A phenylalanine on a helix of FAD synthase from Methanococcales lay at the heart of this target site, with charged residues along the same helix and a strand and loop alongside. The binder was an 82-residue minibinder. All structures and outcomes here were predicted by models, and none was tested experimentally.

Target sequence: MKKRVVTAGTFDILHPGHYEILKFAKSLGDELIVIVARDETVKKLKGRKPIIPEEQRREMVEALKPVDKAILGSLKNKLEPILELKPDIIVLGPDQTTFDEETLKKELAKYNLYPEIVRFRGYKKCPFHSSFDIVKEIIRRFCNKEIKI

Starting binder sequence: GIERVRRALERIVRLLQSKDYAEYSDAQDLFEDEIQRALRSRLKPEIIEILKELLAGLDEDDDDQAVAYQYVSHAIKRLQRN

Predicted starting complex, target first:
């Protein structure tokens, strides 16, 4: 029986931390589908849009070796892709606090869905493990009057 | 043989705990390769027992061991259901 794994995220400027969690998620099952957050969703949650537009982010994530498919999230109901995909396993990032595991379980149970929810405990082993770390380094190098872009 | 698999898994689980990103990243790939072989192996019951031994040596609440714990524990589940 094939096991479908789902994880979600922004995946703005890609870095090895993204790859780390995607490898882990794939190792839990047979098919990894990634839900890529919409630009407007990220703006509402974090106060600013991602640097990379959503369709470009989706395309690049889909090109990563562990990923079998990447889709855009829903602007109306954030659970809608999960309800349609009916995953066996959902992987949460270590710093993702939008849903706690119990809240997510309770919401999905309303639709007779009982996936295993796994929170990945890793990533931060590489020098730049967030898109923000990369942006900070760009600013440090190019906005201190050494080199203009 | 089973001893090759034991030695490989012992090494890989140690590398999953490494603070060196390159070692850790390689260990992720090596672990998946070993589990894929185990899924098709007649030694699967023995490999499950090796993984249980390794799991017993890992502390899920230790940040340095947590990822290795997750890989080993989920591999056991994966092998048992297939």
């Amino acid at each position: 029986m094939k096991k479908r794994v789902v994880t979600a995220g922004t995946f703005d400027i890609l870095h090895p931390g993204h790859y780390e969690i995607l490898k882990f998620a794939k190792s839990l099952g047979d098919e990894l589908i990634v839900i890529v957050a919409r630009d407007e969703t990220v703006k509402k949650l974090k106060g600013r849009k991602p640097i990379i537009p959503e369709e470009q982010r989706r395309e690049m994530v889909e090109a990563l070796k562990p990923v079998d498919k990447a889709i855009l999230g829903s602007l109306k109901n954030k659970l809608e892709p999960i309800l349609e995909l009916k995953p066996d396993i959902i992987v949460l990032g270590p710093d993702q606090t939008t849903f706690d595991e119990e809240t997510l379980k309770k919401e999905l149970a309303k639709y007779n869905l009982y996936p295993e929810i796994v929170r990945f405990r890793g990533y931060k082993k590489c020098p730049f493990h967030s898109s923000f770390d990369i942006v900070k380094e760009i600013i440090r190098r190019f906005c201190n009057k050494e080199i203009k872009i | 043989g089973i001893e090759r698999v034991r030695r490989a898994l012992e090494r890989i689980v140690r590398l999953l705990q490494s603070k060196d990103y390159a070692e850790y990243s390689d260990a992720q790939d090596l672990f998946e390769d070993e589990i894929q072989r185990a899924l098709r192996s007649r030694l699967k019951p023995e490999i499950i027992e090796i993984l249980k031994e390794l799991l017993a040596g890992l502390d899920e609440d230790d940040d340095d061991q947590a990822v290795a714990y997750q890989y080993v524990s989920h591999a056991i589940k994966r092998l048992q259901r297939n």

The binder's helix 2 initially lay against the target's Glu20 and Lys23, while its helix 4 crossed the target's Phe24, Leu28 and Phe120. A script made each set of binder edits on the best design so far.

## Design 1

Changing Tyr24 to Ser, Gln70 to Tyr and Lys77 to His seemed to hurt predicted binding badly. No reliable pose emerged. The edits removed the ring lying on the target's Glu20, the amide hydrogen-bonded to the target's backbone at Arg119 and Arg121, and the salt bridge to the target's Glu116. Any of these losses could have mattered.

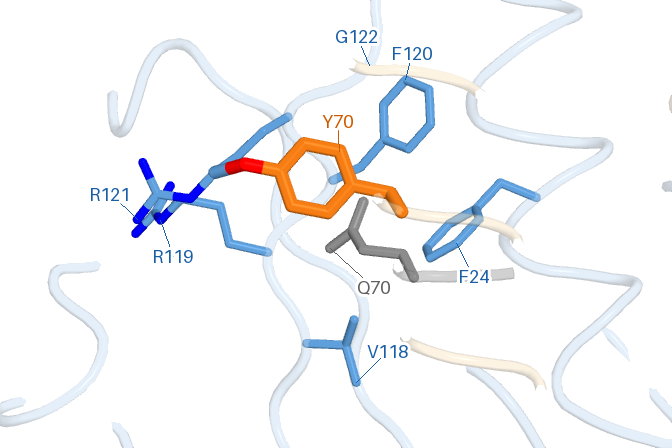
Gln70 to Tyr near the target's Phe24, Phe120 and Arg121, with the old side chain gray, the new one orange and target residues blue. The close-ups each come from a single predicted structure, whose polar contacts are dashed; a bond that most other predictions lack is treated as absent in the text.

## Design 2

Glu10 to Asp, Gln28 to Glu and Glu32 to His left predicted affinity about the same. The binder's Glu28 gave up a hydrogen bond to the backbone of the target's Glu20 and formed a salt bridge with the target's Lys23, perhaps an even trade. Positions 10 and 32 made little or no contact. The edits were not kept.

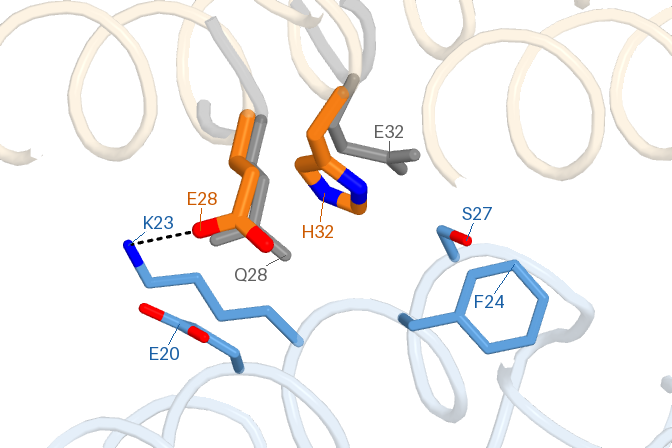
Gln28 to Glu and Glu32 to His beside the target's Glu20, Lys23 and Ser27.

## Design 3

All told, the variant with Gln28 to Met, Ala66 to Ser and Lys77 to Tyr was predicted to bind far more weakly. Met28 still lay on the target's Glu20 and Lys23, without the hydrogen bond, and Ser66 bonded to the backbone of the target's Arg121. Tyr77 only grazed the target's Glu116, so the loss of the lysine's salt bridge there was one possible cause.

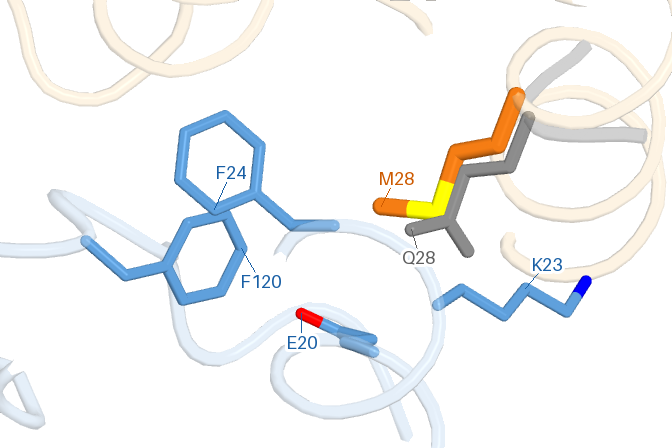
Gln28 to Met beside the target's Glu20, Lys23 and Phe24.

## Design 4

When Tyr21 to Phe, Ser25 to Arg and Gln70 to Glu were introduced, predicted binding declined sharply. The complex could not be modelled with confidence. Arg25 put a positive charge where serine had hydrogen-bonded to the target's Lys23, and Glu70 lacked the amide that can donate hydrogen bonds to a backbone. Both were plausible liabilities.

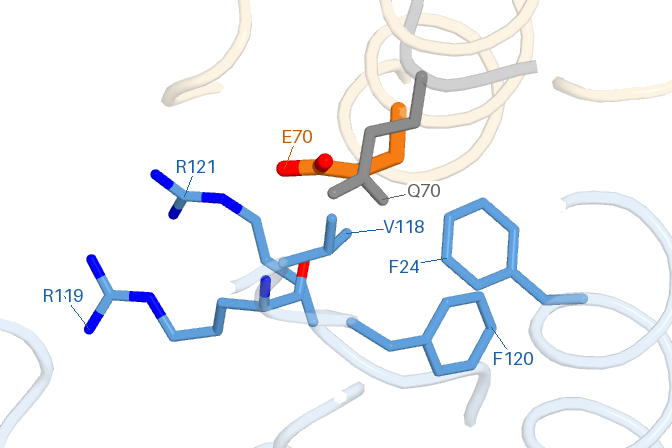
Gln70 to Glu near the target's Phe24, Arg119 and Arg121.

## Design 5

With Arg40 to Lys, predicted affinity stayed near that of the best design so far. Neither side chain at this helix 2 position held a contact with the target, and the charge was unchanged. The edit was not adopted.

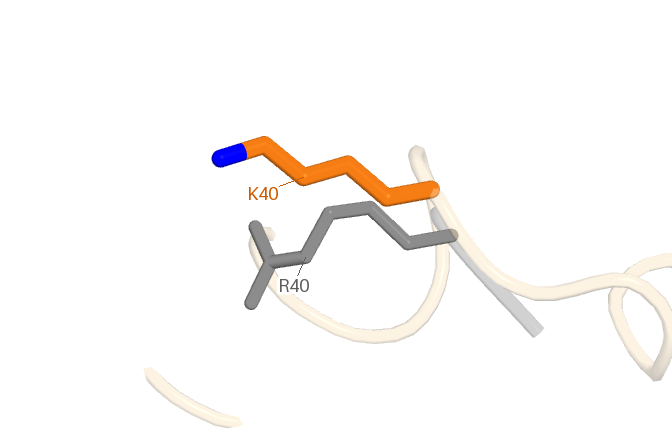
Arg40 to Lys, with no target residue near enough to draw.

## Design 6

The His74 to Tyr edit seemed to help predicted binding. The tyrosine, on helix 4, kept histidine's contacts with the target's Leu28 and Val118 and added a hydrogen bond to the target's Glu116. Its longer, hydroxyl-tipped ring probably suited a greasy patch with a polar rim. The binder's backbone at Ser18, Lys19 and Tyr21 also gained hydrogen bonds to the target's Tyr123. This became the best design so far.

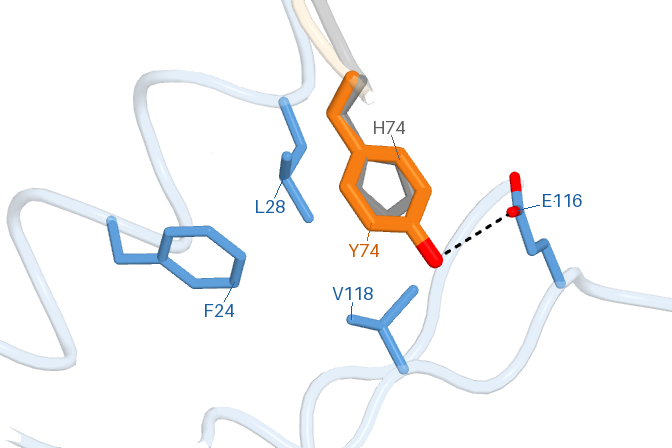
His74 to Tyr among the target's Phe24, Leu28, Glu116 and Val118.

## Design 7

Ser25 to Asn, Tyr74 to Asp and Arg81 to Phe greatly lowered predicted affinity. No trustworthy pose was found. Asp74 was a likely culprit, placing a short acid where a ring had covered the target's Leu28 and Val118, close to the target's negative Glu116. The other edits may have contributed.

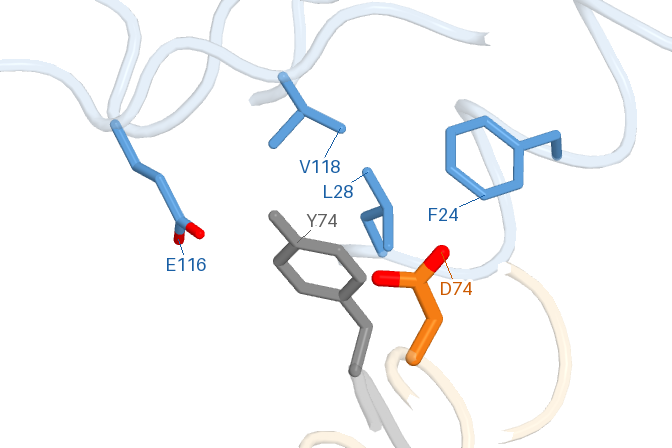
Tyr74 to Asp near the target's Leu28, Glu116 and Val118.

## Design 8

Overall, the variant with Glu32 to Thr, Arg40 to Lys and Ala66 to Val was predicted to bind more strongly. Thr32 still rested on the target's Ser27, and Val66 offered more hydrocarbon to the target's Arg121. The binder's Arg78 also settled against the target's Leu28 and Gly29. Since Lys40 alone had changed little, the gain probably came from one or both of the others. All three edits were carried forward.

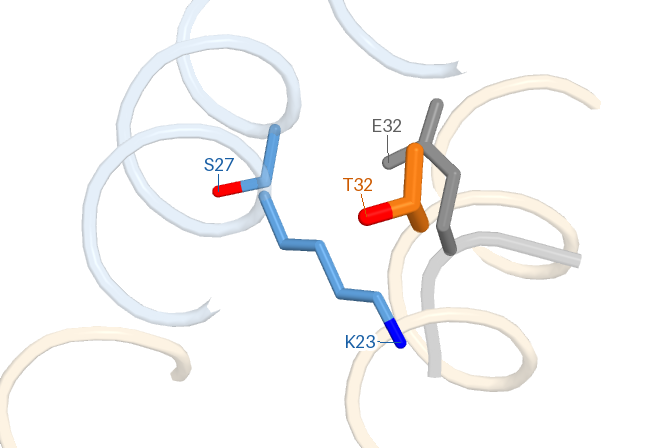
Glu32 to Thr beside the target's Lys23 and Ser27.

## Design 9

Once Tyr24 to Trp, Arg78 to His and Asn82 to Phe were introduced, predicted binding fell steeply. Arg78 had hydrogen-bonded to the target's backbone at Ser27 and Gly29 and paired with the target's Asp30, whereas the shorter histidine only leaned on the target's Lys3. Trp24 kept tyrosine's contacts, and Phe82 met the target's Met1 and Lys3, apparently without making up the loss.

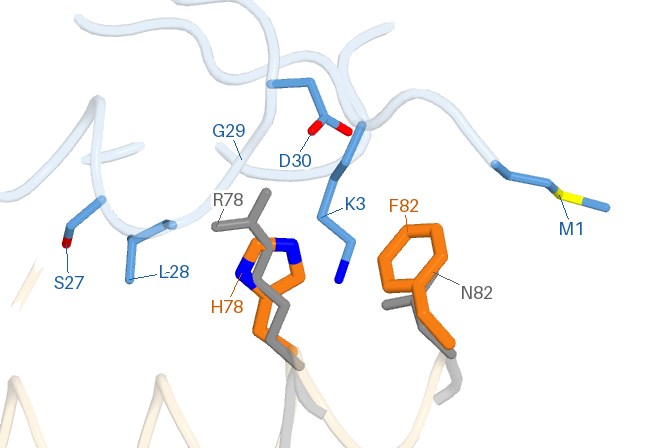
Arg78 to His and Asn82 to Phe near the target's Met1, Lys3, Gly29 and Asp30.

## Design 10

With Tyr24 to Phe, Ser25 to Asn and Arg78 to Ala, predicted affinity was much diminished. The binder's Phe24 stayed on the target's Glu20, but Asn25 held the target's Lys23 only through its backbone, and Ala78 lost touch with the target. Removing the arginine's network again looked costly, though it was not isolated.

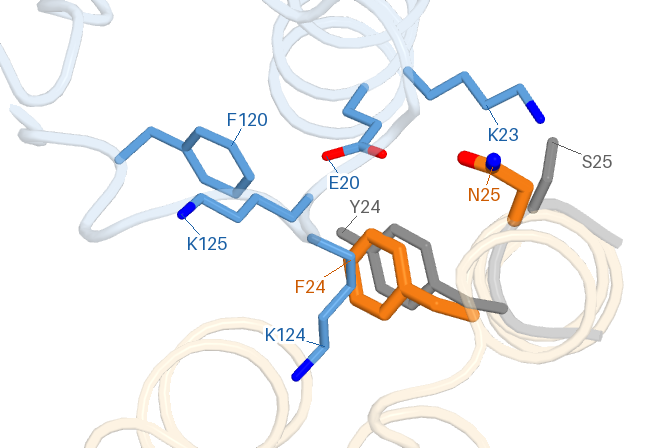
Tyr24 to Phe and Ser25 to Asn near the target's Glu20, Lys23 and Lys124.

## Design 11

Changing Tyr21 to Leu, Asp63 to Asn and Tyr71 to Gln appeared to do heavy damage to predicted binding. Leu21 kept the target's Pro16 and Cys126 but no longer reached the target's Glu20. Gln71 traded a hydrogen bond to the backbone of the target's Phe24 for one to the target's Ser27, and Asn63 hardly made contact. Losing the broad aromatic faces may have loosened the fit.

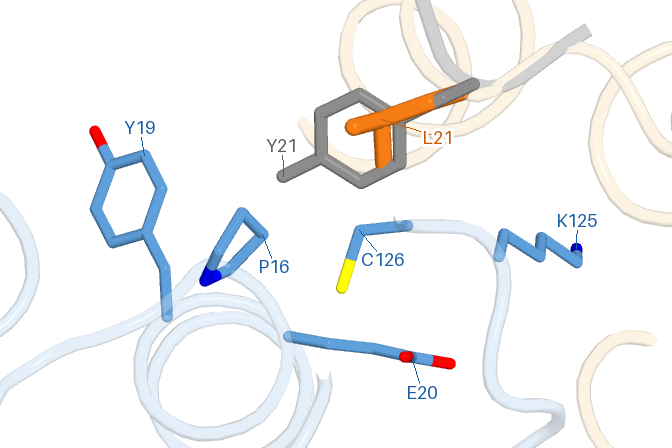
Tyr21 to Leu among the target's Pro16, Glu20, Lys125 and Cys126.

## Design 12

Gln28 to Met, Val67 to Thr and Ser73 to Tyr raised predicted affinity. Met28 lay across the target's Glu20 and Lys23, whose carbon stems can support a flexible nonpolar chain, and the binder's Tyr24 regained its hydrogen bond to that glutamate. Thr67 stayed on the target's Phe120, and Tyr73 made no lasting contact. No single edit could be credited, but Met28 now seemed unlikely to have sunk design 3 alone. This became the best design so far.

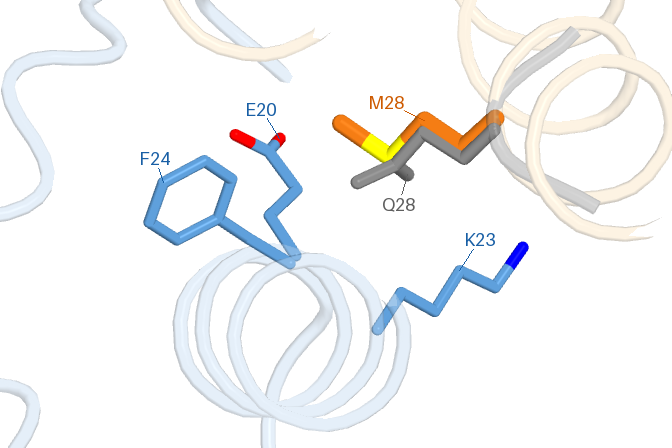
Gln28 to Met against the target's Glu20, Lys23 and Phe24.

## Design 13

On balance, the variant with Glu60 to Pro, Val66 to Ala and Thr67 to Ala was predicted to bind more weakly. Pro60, in a loop, replaced a salt bridge to the target's Arg121 with a backbone hydrogen bond. Ala66 no longer reached the target's Tyr123, and Ala67 offered less surface to the target's Phe120, suggesting a thinner interface.

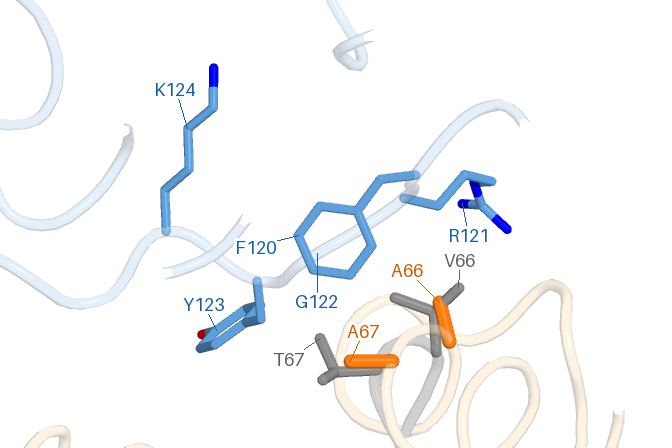
Val66 to Ala and Thr67 to Ala near the target's Phe120, Arg121 and Tyr123.

## Design 14

When Tyr21 to Phe, Tyr71 to Asp and Arg78 to Lys went in, predicted binding dropped sharply. The pose became uncertain. Asp71 put a charge where a ring had covered the target's Phe24, and Lys78 kept arginine's charge without its branched hydrogen-bonding head. Either might have destabilized the complex.

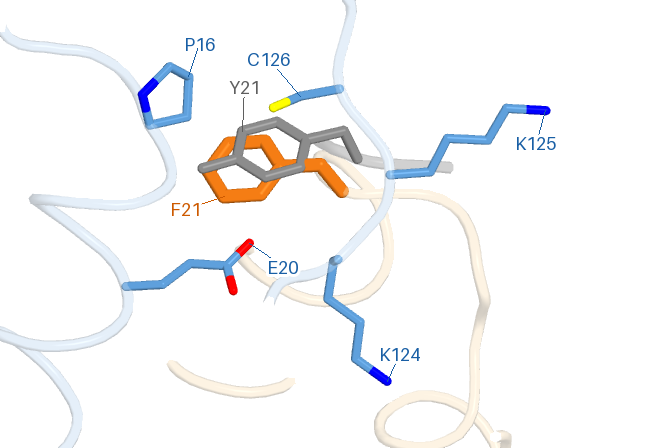
Tyr21 to Phe near the target's Pro16, Glu20 and Cys126.

## Design 15

After Tyr21 to Lys, Tyr24 to Phe and Tyr74 to Ala, predicted affinity was far below that of the best design so far. No dependable pose remained. The edits removed the ring on the target's Pro16, the hydroxyl bonded to the target's Glu20, and the ring over the target's Phe24, Leu28 and Val118, probably weakening both helices' hold.

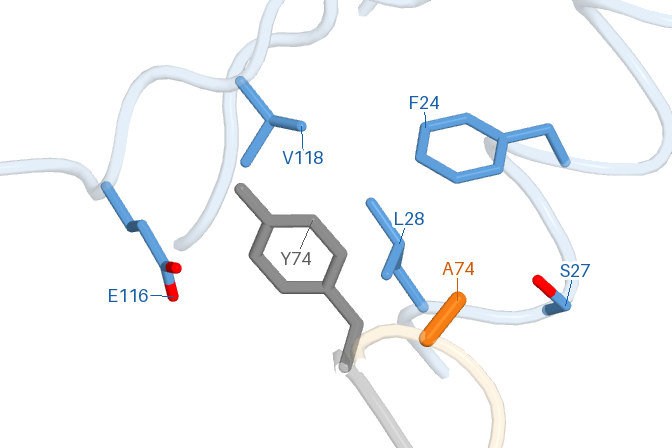
Tyr74 to Ala near the target's Phe24, Leu28 and Val118.

## Design 16

Changing Tyr21 to Phe, Val66 to Ser and Tyr69 to Ser seemed to hurt predicted binding severely. Phe21 kept the target's Pro16 and Cys126 but lost the target's Glu20, while position 69 had scarcely been in contact. As in design 3, Ser66 bonded to the backbone of the target's Arg121 and the binder's Glu60 lost hold of that arginine, hinting that serine disturbed this corner.

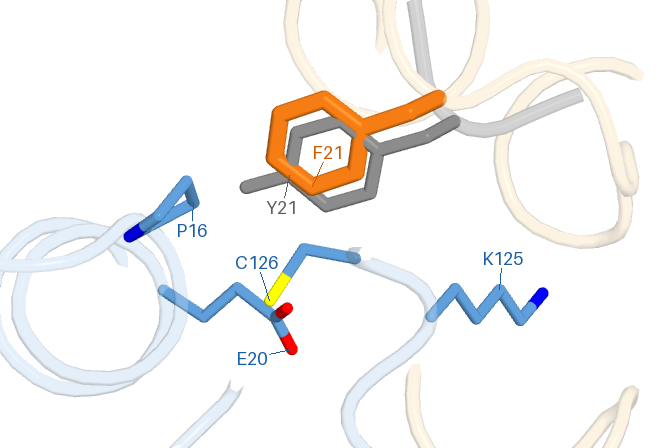
Tyr21 to Phe among the target's Pro16, Glu20, Lys125 and Cys126.

## Design 17

Tyr74 to Pro, Lys77 to Arg and Arg78 to Asp cut predicted affinity heavily. Pro74 touched only the target's Leu28 and may have strained helix 4. Arg77 preserved the salt bridge to the target's Glu116, but Asp78 exchanged the arginine's whole network for a salt bridge to the target's Lys3.

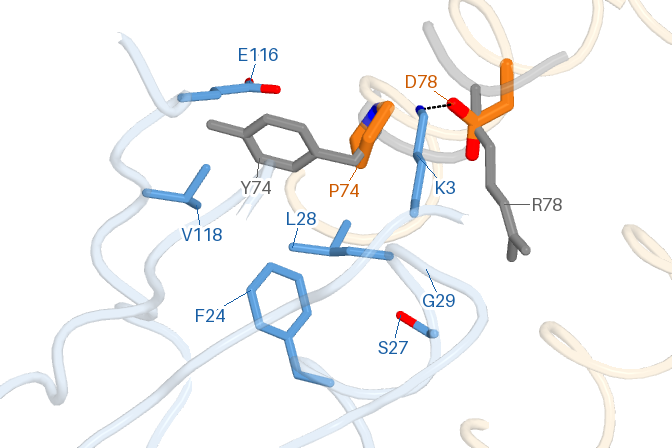
Tyr74 to Pro and Arg78 to Asp near the target's Lys3, Phe24 and Leu28.

## Design 18

Taken together, Tyr24 to Glu, Asp29 to Tyr and Asp63 to Ile gave far weaker predicted binding. The binder could not be placed reliably. Glu24 would probably repel the target's Glu20, and Tyr29 could not keep the salt bridge to the target's Lys23. Asp63 had rested on the target's Tyr123, and the effect of replacing it was unclear.

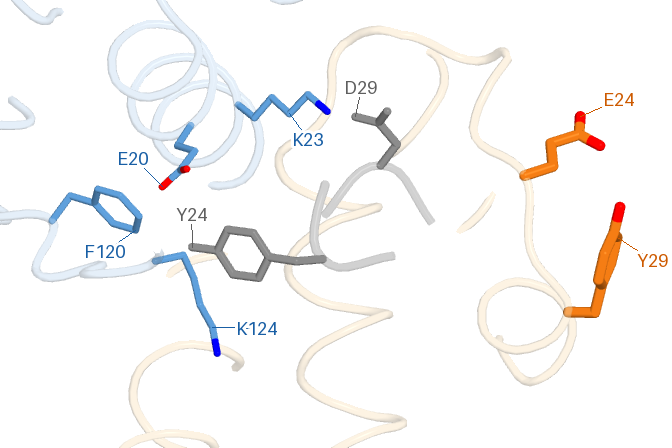
Tyr24 to Glu and Asp29 to Tyr, laid onto the earlier design's pose, near the target's Glu20 and Lys23.

## What the predictions favored

Design 12 was the best overall, with a confidently modelled interface and far stronger predicted binding than the start. It carried Gln28 to Met, Glu32 to Thr, Arg40 to Lys, Ala66 to Val, Val67 to Thr, Ser73 to Tyr and His74 to Tyr.

Final binder sequence: GIERVRRALERIVRLLQSKDYAEYSDAMDLFTDEIQRALKSRLKPEIIEILKELLAGLDEDDDDQVTAYQYVYYAIKRLQRN

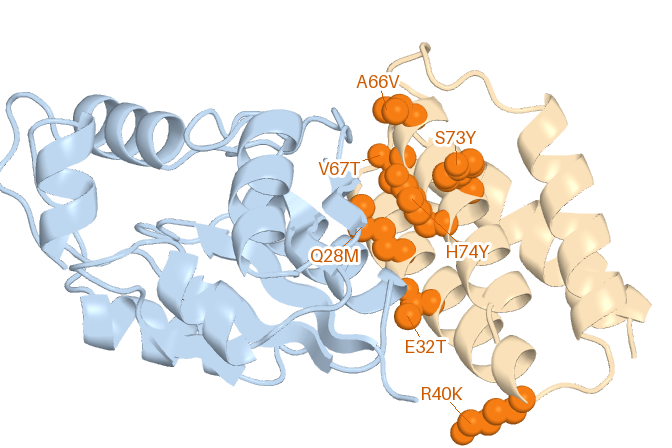
The final complex, with the target pale blue, the binder pale orange and side chains that differ from the start as orange spheres.

On the binder's helix 4, the predictions favored tyrosines at 71 and 74 over the target's nonpolar patch around Phe24, with Tyr74 the only gain traced to a single edit. They also favored Gln70 and Arg78 for bonding to the target's backbone, a positive charge at 77 facing the target's Glu116, and compact branched side chains at 66 and 67 against the target's Arg121 and Phe120.

On helix 2, they favored Tyr21 on the target's Pro16, Tyr24 on the target's Glu20, and Ser25 and Asp29 engaging the target's Lys23, with Met28 fitting alongside. Though mostly inferred from combined edits, the changes to avoid were losing the interface tyrosines, replacing Gln70 or Arg78, putting serine at 66, and placing acids against the nonpolar patch or the target's own glutamates.